Antibody Fv substitutions against a Pseudanabaena AIG2-like protein

The target was the gamma-glutamylcyclotransferase AIG2-like domain-containing protein from Pseudanabaena sp. FACHB-2040.

Target sequence: MFQSTDSGAQPPTVFAELSPHREKAHIVVYGSLIACDRIIKNLYILHFAEPNDWTDPLPTGRPNEWMRMLTKHLLIE

Starting Fv, numbered sequentially along each chain: VH: QVQLVESGGGVVQPGRSLRLSCAASGFDFEDYLMHWVRQAPGKGLEWVAVIPDVVGVIYYTDSVKGRFTISRDNSKNTLYLQMNTLRAEDTAVYYCARGLPRGRSGFSQSMGVWGKGTTVTVSS VL: DIQMTQSPSSLSASVGDRVTITCRASQSVYNLLNWYQQKPGKAPKLLIYAADKLQSGVPSRFSGSGSGTDFTLTISSLQPEDFATYYCQQLASTSRTFGGGTKVEIK

Computed backbone of the complex, before any changes:
């Protein structure tokens, strides 16, 4: 025997999630300078991001390894 | 107006600790790499530490590893440098510096905005 | 660990002179090199980033050149306000080393 109970004064958070909001996502490429550059150019060709939206190459401390990061702002509807 | 203001410098004996603060205003603090740079009296610039905005690794110059800790509180727009086990050679003006914006504006590691510095003197 | 050798350590020049300052890295730093200006009692100011890119608000008489291990900062026509110390910095390793500085004095 189960009982359905509505003991809360407030509706579930599902209704609050109906409005648009913004979130950040971070995309990191690790690789050689050339490999990072190639991925960034390919993502530009695919209309994903501008090459200049990525960080400059940042050294990771490992030989011939760099990181570049993109921050994407997403409208969640 | 973009601004960085350091505080917490002073005169201390060797082996003691200090905590430097850098209050940031006029920009979205959480989106920038932040640095500490120091300059001993009559000497050149020495990079001390960097803390990334989100992703990446904190790095220190070798002479401060294990003694200094860089940190940030994005809710207070404040960068910190905890300096433990201070030595005479840590005597310097300490600058807080912000990287450049990503993308067309420049290199994110390049230090385009600087505070006026705070002086740390370590003497017996 | 990348060492940066900056020369000369100081120089004197007249207003209007062309001034060159060099920076040499112990190994390739690619184009990951900055130039800074520092006036007495003031914080440093970024002049050049990525070896040859002029920072916003910096006069066009400043220019940078070079790649790999050898870099040059040039002031095409020295002005009285250019009396300062100049530093290079490599960004190709986690140590982010500065050069020793070049003090420019106006005669």
């Amino acid at each position: 025997m189960f009982q359905s109970t509505d003991s809360g004064a407030q509706p579930p958070t599902v209704f609050a999630e109906l409005s648009p909001h913004r979130e950040k996502a971070h995309i990191v490429v690790y690789g050689s300078l050339i490999a990072c550059d190639r991925i960034i150019k390919n993502l530009y060709i695919l209309h994903f991001a501008e090459p200049n939206d990525w960080t400059d190459p940042l050294p990771t401390g490992r030989p011939n390894e760099w990181m570049r990061m993109l921050t994407k702002h997403l409208l969640i509807e | 107006q973009v601004q960085l203001v350091e505080s917490g410098g002073g005169v201390v004996q060797p082996g003691r600790s200090l905590r430097l603060s850098c209050a940031a205003s006029g920009f979205d603090f959480e989106d920038y790499l932040m640095h500490w740079v120091r300059q001993a009296p009559g000497k050149g610039l020495e990079w001390v530490a960097v803390i990334p905005d989100v992703v990446g690794v904190i790095y220190y110059t070798d002479s401060v590893k294990g003694r200094f800790t860089i940190s940030r509180d994005n809710s207070k727009n404040t960068l910190y440098l905890q300096m433990n086990t201070l030595r005479a050679e840590d005597t310097a003006v300490y600058y807080c510096a912000r990287g450049l914006p990503r993308g067309r504006s420049g290199f994110s590691q390049s230090m385009g905005v600087w505070g006026k510095g705070t002086t740390v003197t370590v003497s017996s | 660990d990348i060492q940066m050798t900056q020369s000369p350590s100081s120089l004197s020049a007249s207003v209007g002179d062309r001034v060159t300052i060099t920076c040499r890295a112990s190994q390739s730093v690619y184009n990951l090199l900055n130039w800074y200006q520092q006036k007495p009692g003031k914080a440093p100011k970024l002049l050049i980033y990525a070896a040859d890119k002029l920072q916003s608000g910096v006069p066009s008489r400043f220019s940078g050149s070079g790649s790999g291990t050898d870099f040059t900062l040039t002031i095409s026509s020295l002005q009285p306000e250019d009396f300062a110390t100049y530093y290079c910095q490599q960004l190709a390793s986690t140590s982010r080393t500065f050069g020793g500085g070049t003090k420019v004095e106006i005669k």

All structures and effects on binding described here came from computation, not experiment.

1. Light-chain L91Y replaced a CDR-L3 leucine that grazed target P59 and W66. Against the target, it made for a worse predicted binder, and the starting design remained the baseline. The variant could not be placed with confidence, so the cause was unclear.

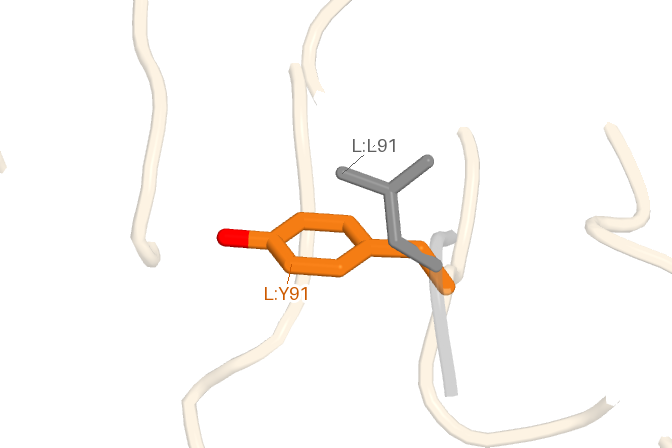
Light-chain L91Y, with the old side chain gray and the new one orange; target residues, blue in these close-ups, are too distant to appear. The close-ups each come from a single predicted structure, whose polar contacts are dashed; some don't hold up in repeat predictions, and the text doesn't count them.

2. Heavy-chain Y59N changed a CDR-H2 tyrosine that hydrogen-bonded to the backbone of target T60. The variant was predicted to bind more tightly and became the baseline. The asparagine made no lasting target contact, so the hydrogen bond was apparently dispensable, but the contacts did not explain the gain.

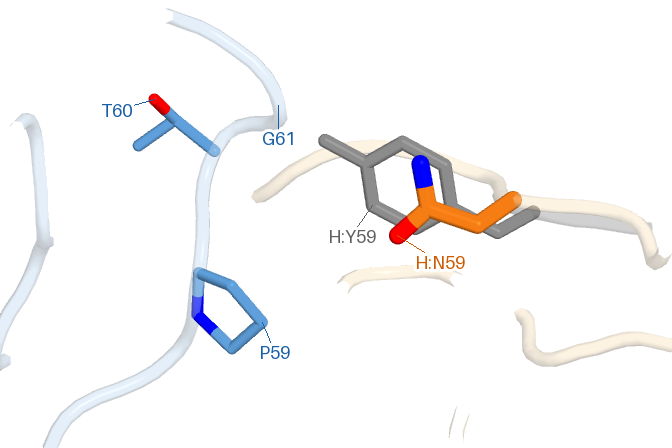
Heavy-chain Y59N with target P59, T60 and G61.

3. Light-chain R96M replaced a CDR-L3 arginine that brushed target P59. Predicted binding strength shrank, and the arginine stayed. The methionine had no consistent target contact. Heavy-chain S108 also lost its packing on target T55, and heavy-chain Q109 its hydrogen bonds to target D56 and the P57 backbone, suggesting that the arginine helped position CDR-H3.

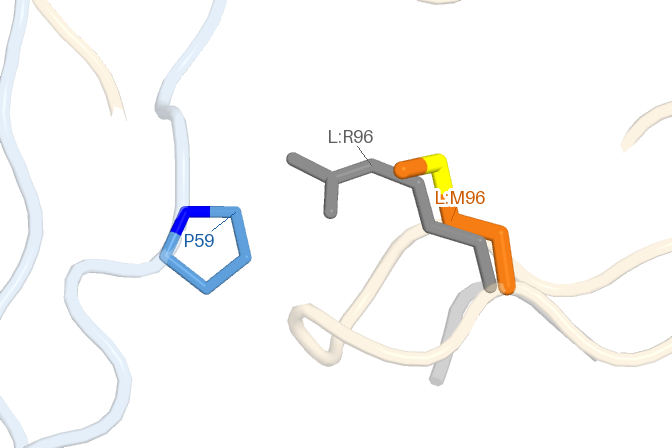
Light-chain R96M with target P59.

4. Heavy-chain P52M replaced a CDR-H2 proline that had no regular contact with the target. The computed effect on binding was strongly favorable, and the substitution joined the baseline. The methionine packed against target M69 and heavy-chain V57 reached target M67, although heavy-chain Q109 lost its hydrogen bond to target D56. A flexible, nonpolar side chain plausibly suited these strand methionines, and removing the proline may also have let the loop settle against them.

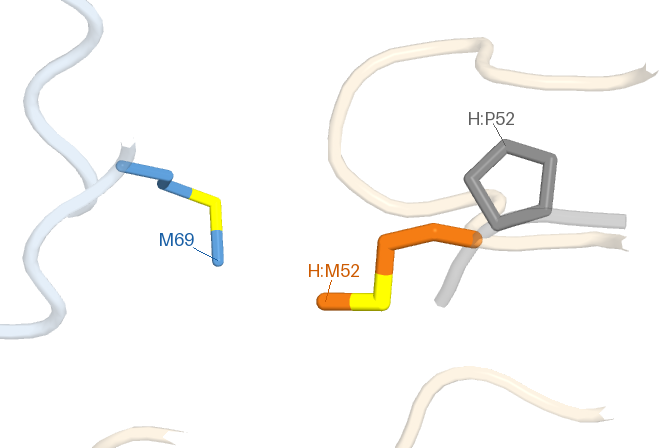
Heavy-chain P52M with target M69.

5. Light-chain L91N returned to the CDR-L3 leucine, which now grazed only target P59. It made for a better predicted binder and was carried forward. The asparagine lay in light contact with target P57, P59 and W66, while heavy-chain Q109 gained packing on target D56. With so little direct contact, the benefit may have come through the neighboring CDR-H3.

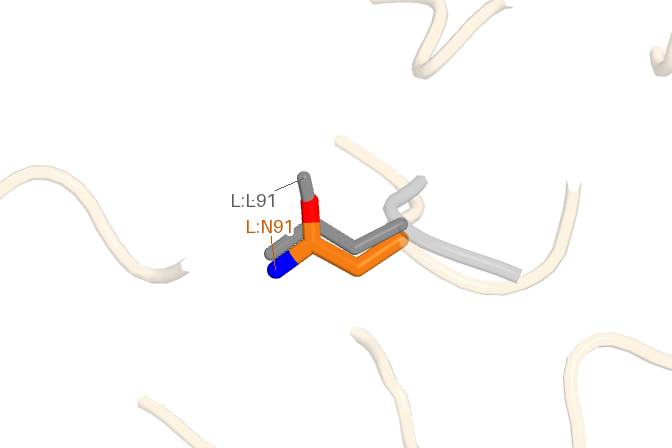
Light-chain L91N, with no target residue near enough to show.

6. Light-chain L32F enlarged a CDR-L1 leucine that rested on target P57 and W66. Predicted binding was about level with the baseline, so the leucine stayed. The phenylalanine kept both contacts and added target L33, and heavy-chain S105 gained a hydrogen bond to the target D53 backbone. However, heavy-chain Q109 lost its packing on target D56, as did light-chain R96 on target P59. The gains and losses may have canceled.

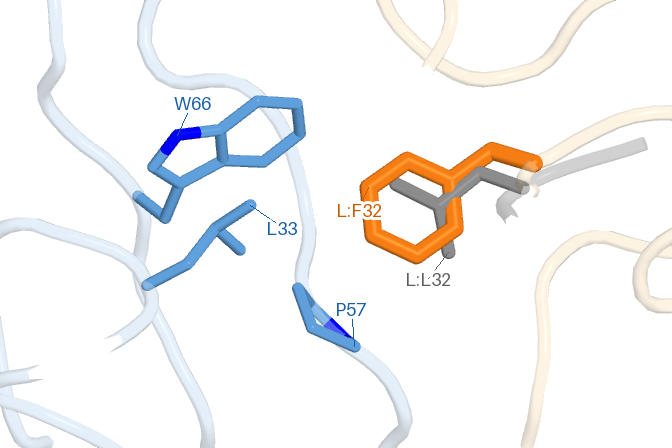
Light-chain L32F with target L33, P57 and W66.

7. Light-chain Y30D put a carboxylate in place of a CDR-L1 tyrosine that lay against target L33 and W66. Modelled binding weakened, and the substitution was dropped. The aspartate reached only L33. The salt bridge from heavy-chain R104 to target D53 also went, along with heavy-chain Q109's packing on target D56. A short, charged side chain was probably a poor replacement for an aromatic ring on this hydrophobic patch.

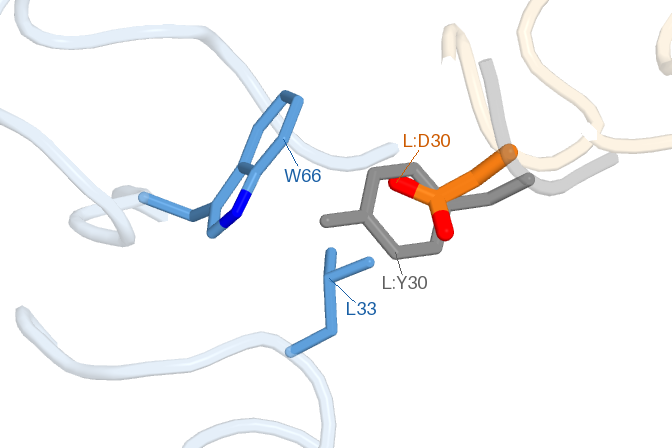
Light-chain Y30D with target L33 and W66.

8. Heavy-chain V55I lengthened a CDR-H2 valine that packed against target M69. The predicted effect on binding was negligible, and the valine was kept. The isoleucine made the same contact, so the extra carbon seemed to fit without finding anything new.

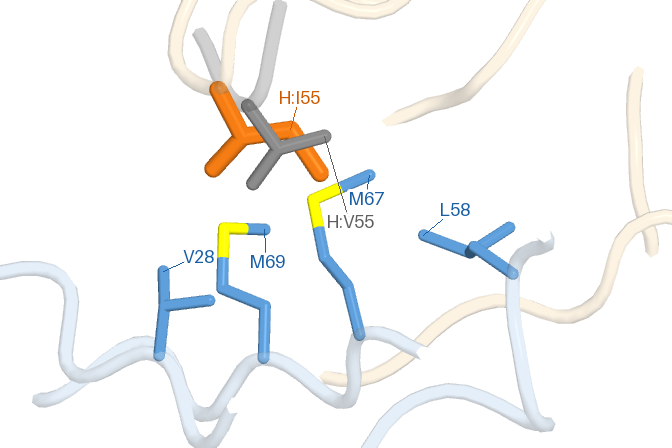
Heavy-chain V55I with target V28, L58, M67 and M69.

9. Light-chain T94V exchanged hydroxyl for methyl on a CDR-L3 threonine that sat against target P59. It left predicted binding essentially unchanged and was not adopted. The valine only skimmed target P59, T60 and G61, suggesting that this loop offered little extra nonpolar surface to bury.

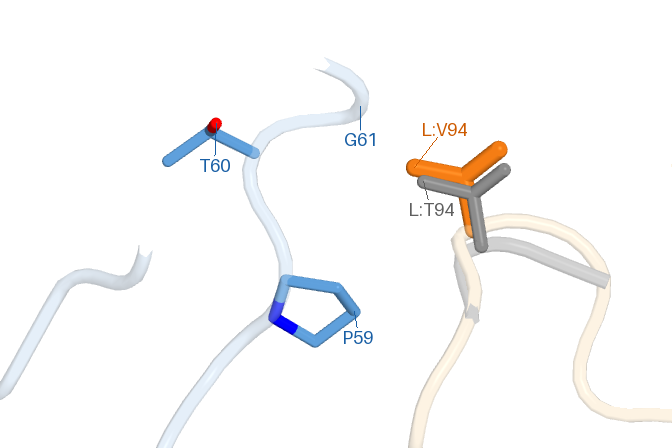
Light-chain T94V with target P59, T60 and G61.

10. Heavy-chain D28T removed the charge from a CDR-H1 aspartate with no persistent target contact. The variant was probably indistinguishable from the baseline in predicted binding, and the aspartate stayed. The threonine did not engage the target either. Nearby target K24 was already paired with heavy-chain E30 and D31, which may have made a third acid unnecessary.

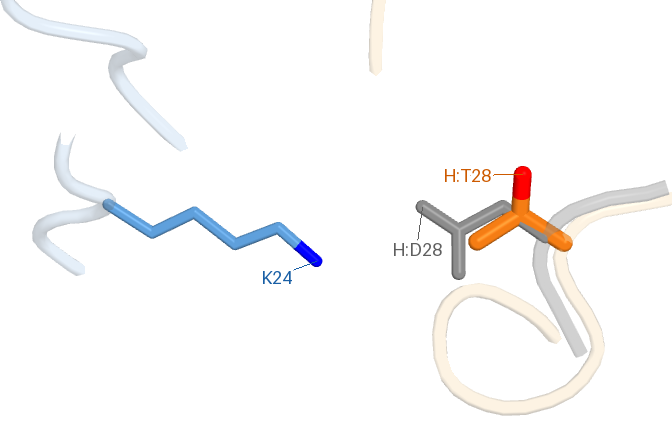
Heavy-chain D28T with target K24.

11. Heavy-chain V55W placed an indole where the CDR-H2 valine met target M69. Predicted binding strength fell sharply, and the baseline stood. The tryptophan touched target M67 as well as M69, but across the interface light-chain L32 lost target P57. Since isoleucine had been tolerated, the much bulkier ring probably shifted how the whole Fv sat.

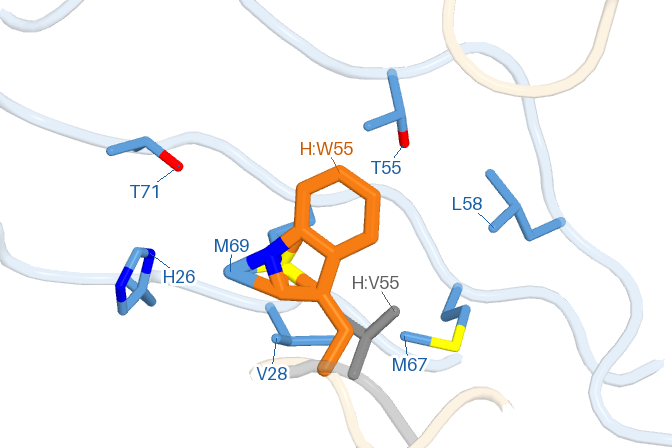
Heavy-chain V55W with target H26, V28, T55, L58, M67, M69 and T71.

12. Heavy-chain F107T replaced a CDR-H3 phenylalanine that packed against target T55, L58 and M69 and shared a backbone hydrogen bond with target D56. The computed effect on binding was unfavorable, so the phenylalanine remained. The threonine touched only D56, through packing and a hydrogen bond that replaced the backbone pairing. Heavy-chain M52 regained contact with target M69, which had evidently been intermittent. However, heavy-chain R102 lost its hydrogen bond to target N52, heavy-chain R104 its salt bridge to target D53, and heavy-chain S105 its packing on target T71. The hydroxyl may have drawn the loop into a poorer arrangement.

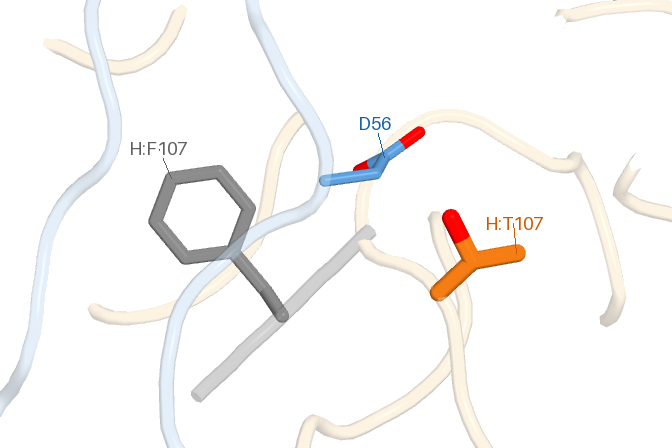
Heavy-chain F107T with target D56, the old binder superimposed on the new pose.

13. Light-chain N91Y replaced the CDR-L3 asparagine that lightly touched target P57, P59 and W66. It made for a much the same predicted binder, and the asparagine was retained. The tyrosine grazed target D56 and P59. It had fared worse than leucine in the starting design, so its effect apparently depended on the intervening heavy-chain substitutions, though the contacts did not show how.

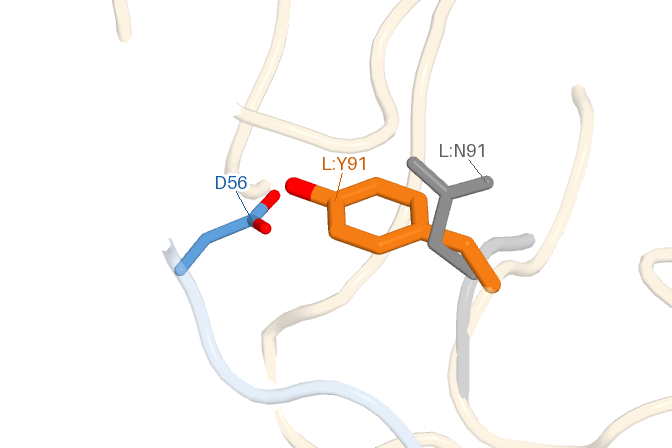
Light-chain N91Y with target D56.

14. Heavy-chain R104H changed a CDR-H3 arginine that held target D53 through a salt bridge and a backbone hydrogen bond. The variant was predicted to bind about as tightly as the baseline and was not taken forward. The histidine kept the backbone bond and exchanged the salt bridge for a hydrogen bond, suggesting that a polar partner could serve D53 without a full charge.

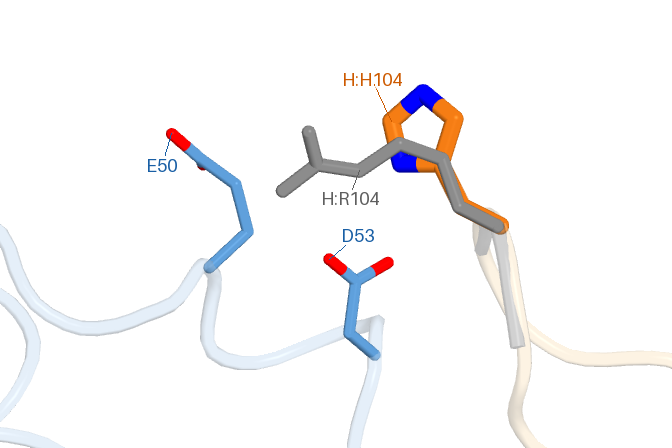
Heavy-chain R104H with target E50 and D53.

15. Heavy-chain F107V shortened the CDR-H3 phenylalanine that contacted target T55, D56, L58 and M69. Predicted binding strength held, and the baseline was unchanged. The valine gave up L58 and M69, and heavy-chain S105 lost target T71, but the T55 packing and backbone pairing with D56 survived. Valine and threonine are similar in size, so nonpolar character and loop geometry probably mattered more than the ring.

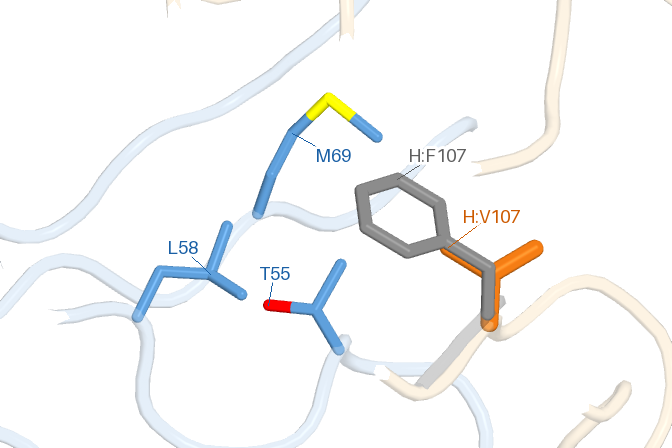
Heavy-chain F107V with target T55, L58 and M69.

The best design combined heavy-chain Y59N and P52M with light-chain L91N. It had a confidently modelled interface and was predicted to bind far better than the starting Fv.

Final sequence: VH: QVQLVESGGGVVQPGRSLRLSCAASGFDFEDYLMHWVRQAPGKGLEWVAVIMDVVGVINYTDSVKGRFTISRDNSKNTLYLQMNTLRAEDTAVYYCARGLPRGRSGFSQSMGVWGKGTTVTVSS VL: DIQMTQSPSSLSASVGDRVTITCRASQSVYNLLNWYQQKPGKAPKLLIYAADKLQSGVPSRFSGSGSGTDFTLTISSLQPEDFATYYCQQNASTSRTFGGGTKVEIK

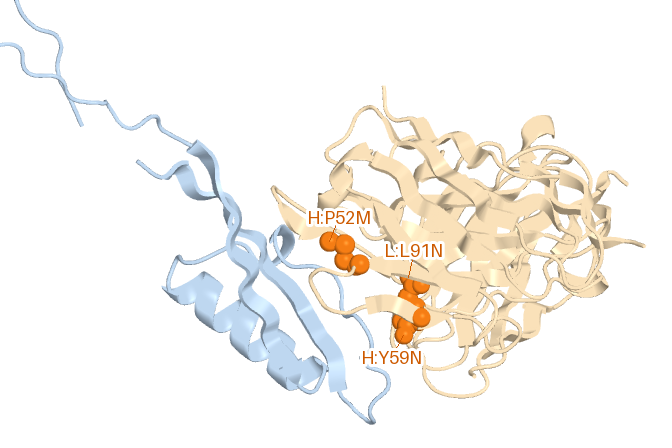
The final complex, with the target pale blue, the binder pale orange and side chains that differ from the start as orange spheres.

Overall, the predictions favored a CDR-H3 lying along target N52 to L58, with a nonpolar residue at heavy-chain 107 and a hydrogen-bond donor at heavy-chain 104 for target D53. Light-chain R96 appeared to support that loop. Near target M69, they favored methionine at heavy-chain 52 and a modest aliphatic side chain at heavy-chain 55. The patch around target W66 suited tyrosine at light-chain 30 and leucine or phenylalanine at light-chain 32. Heavy-chain E30 and D31 paired with target K24, though neither was varied. Asparagine was preferred to the original residues at heavy-chain 59 and light-chain 91, despite little direct contact.

The predictions argued against tryptophan at heavy-chain 55, threonine at heavy-chain 107, aspartate at light-chain 30 and methionine at light-chain 96. Each cost contacts elsewhere in the interface, so a substitution was best judged by what it preserved as well as by what it touched.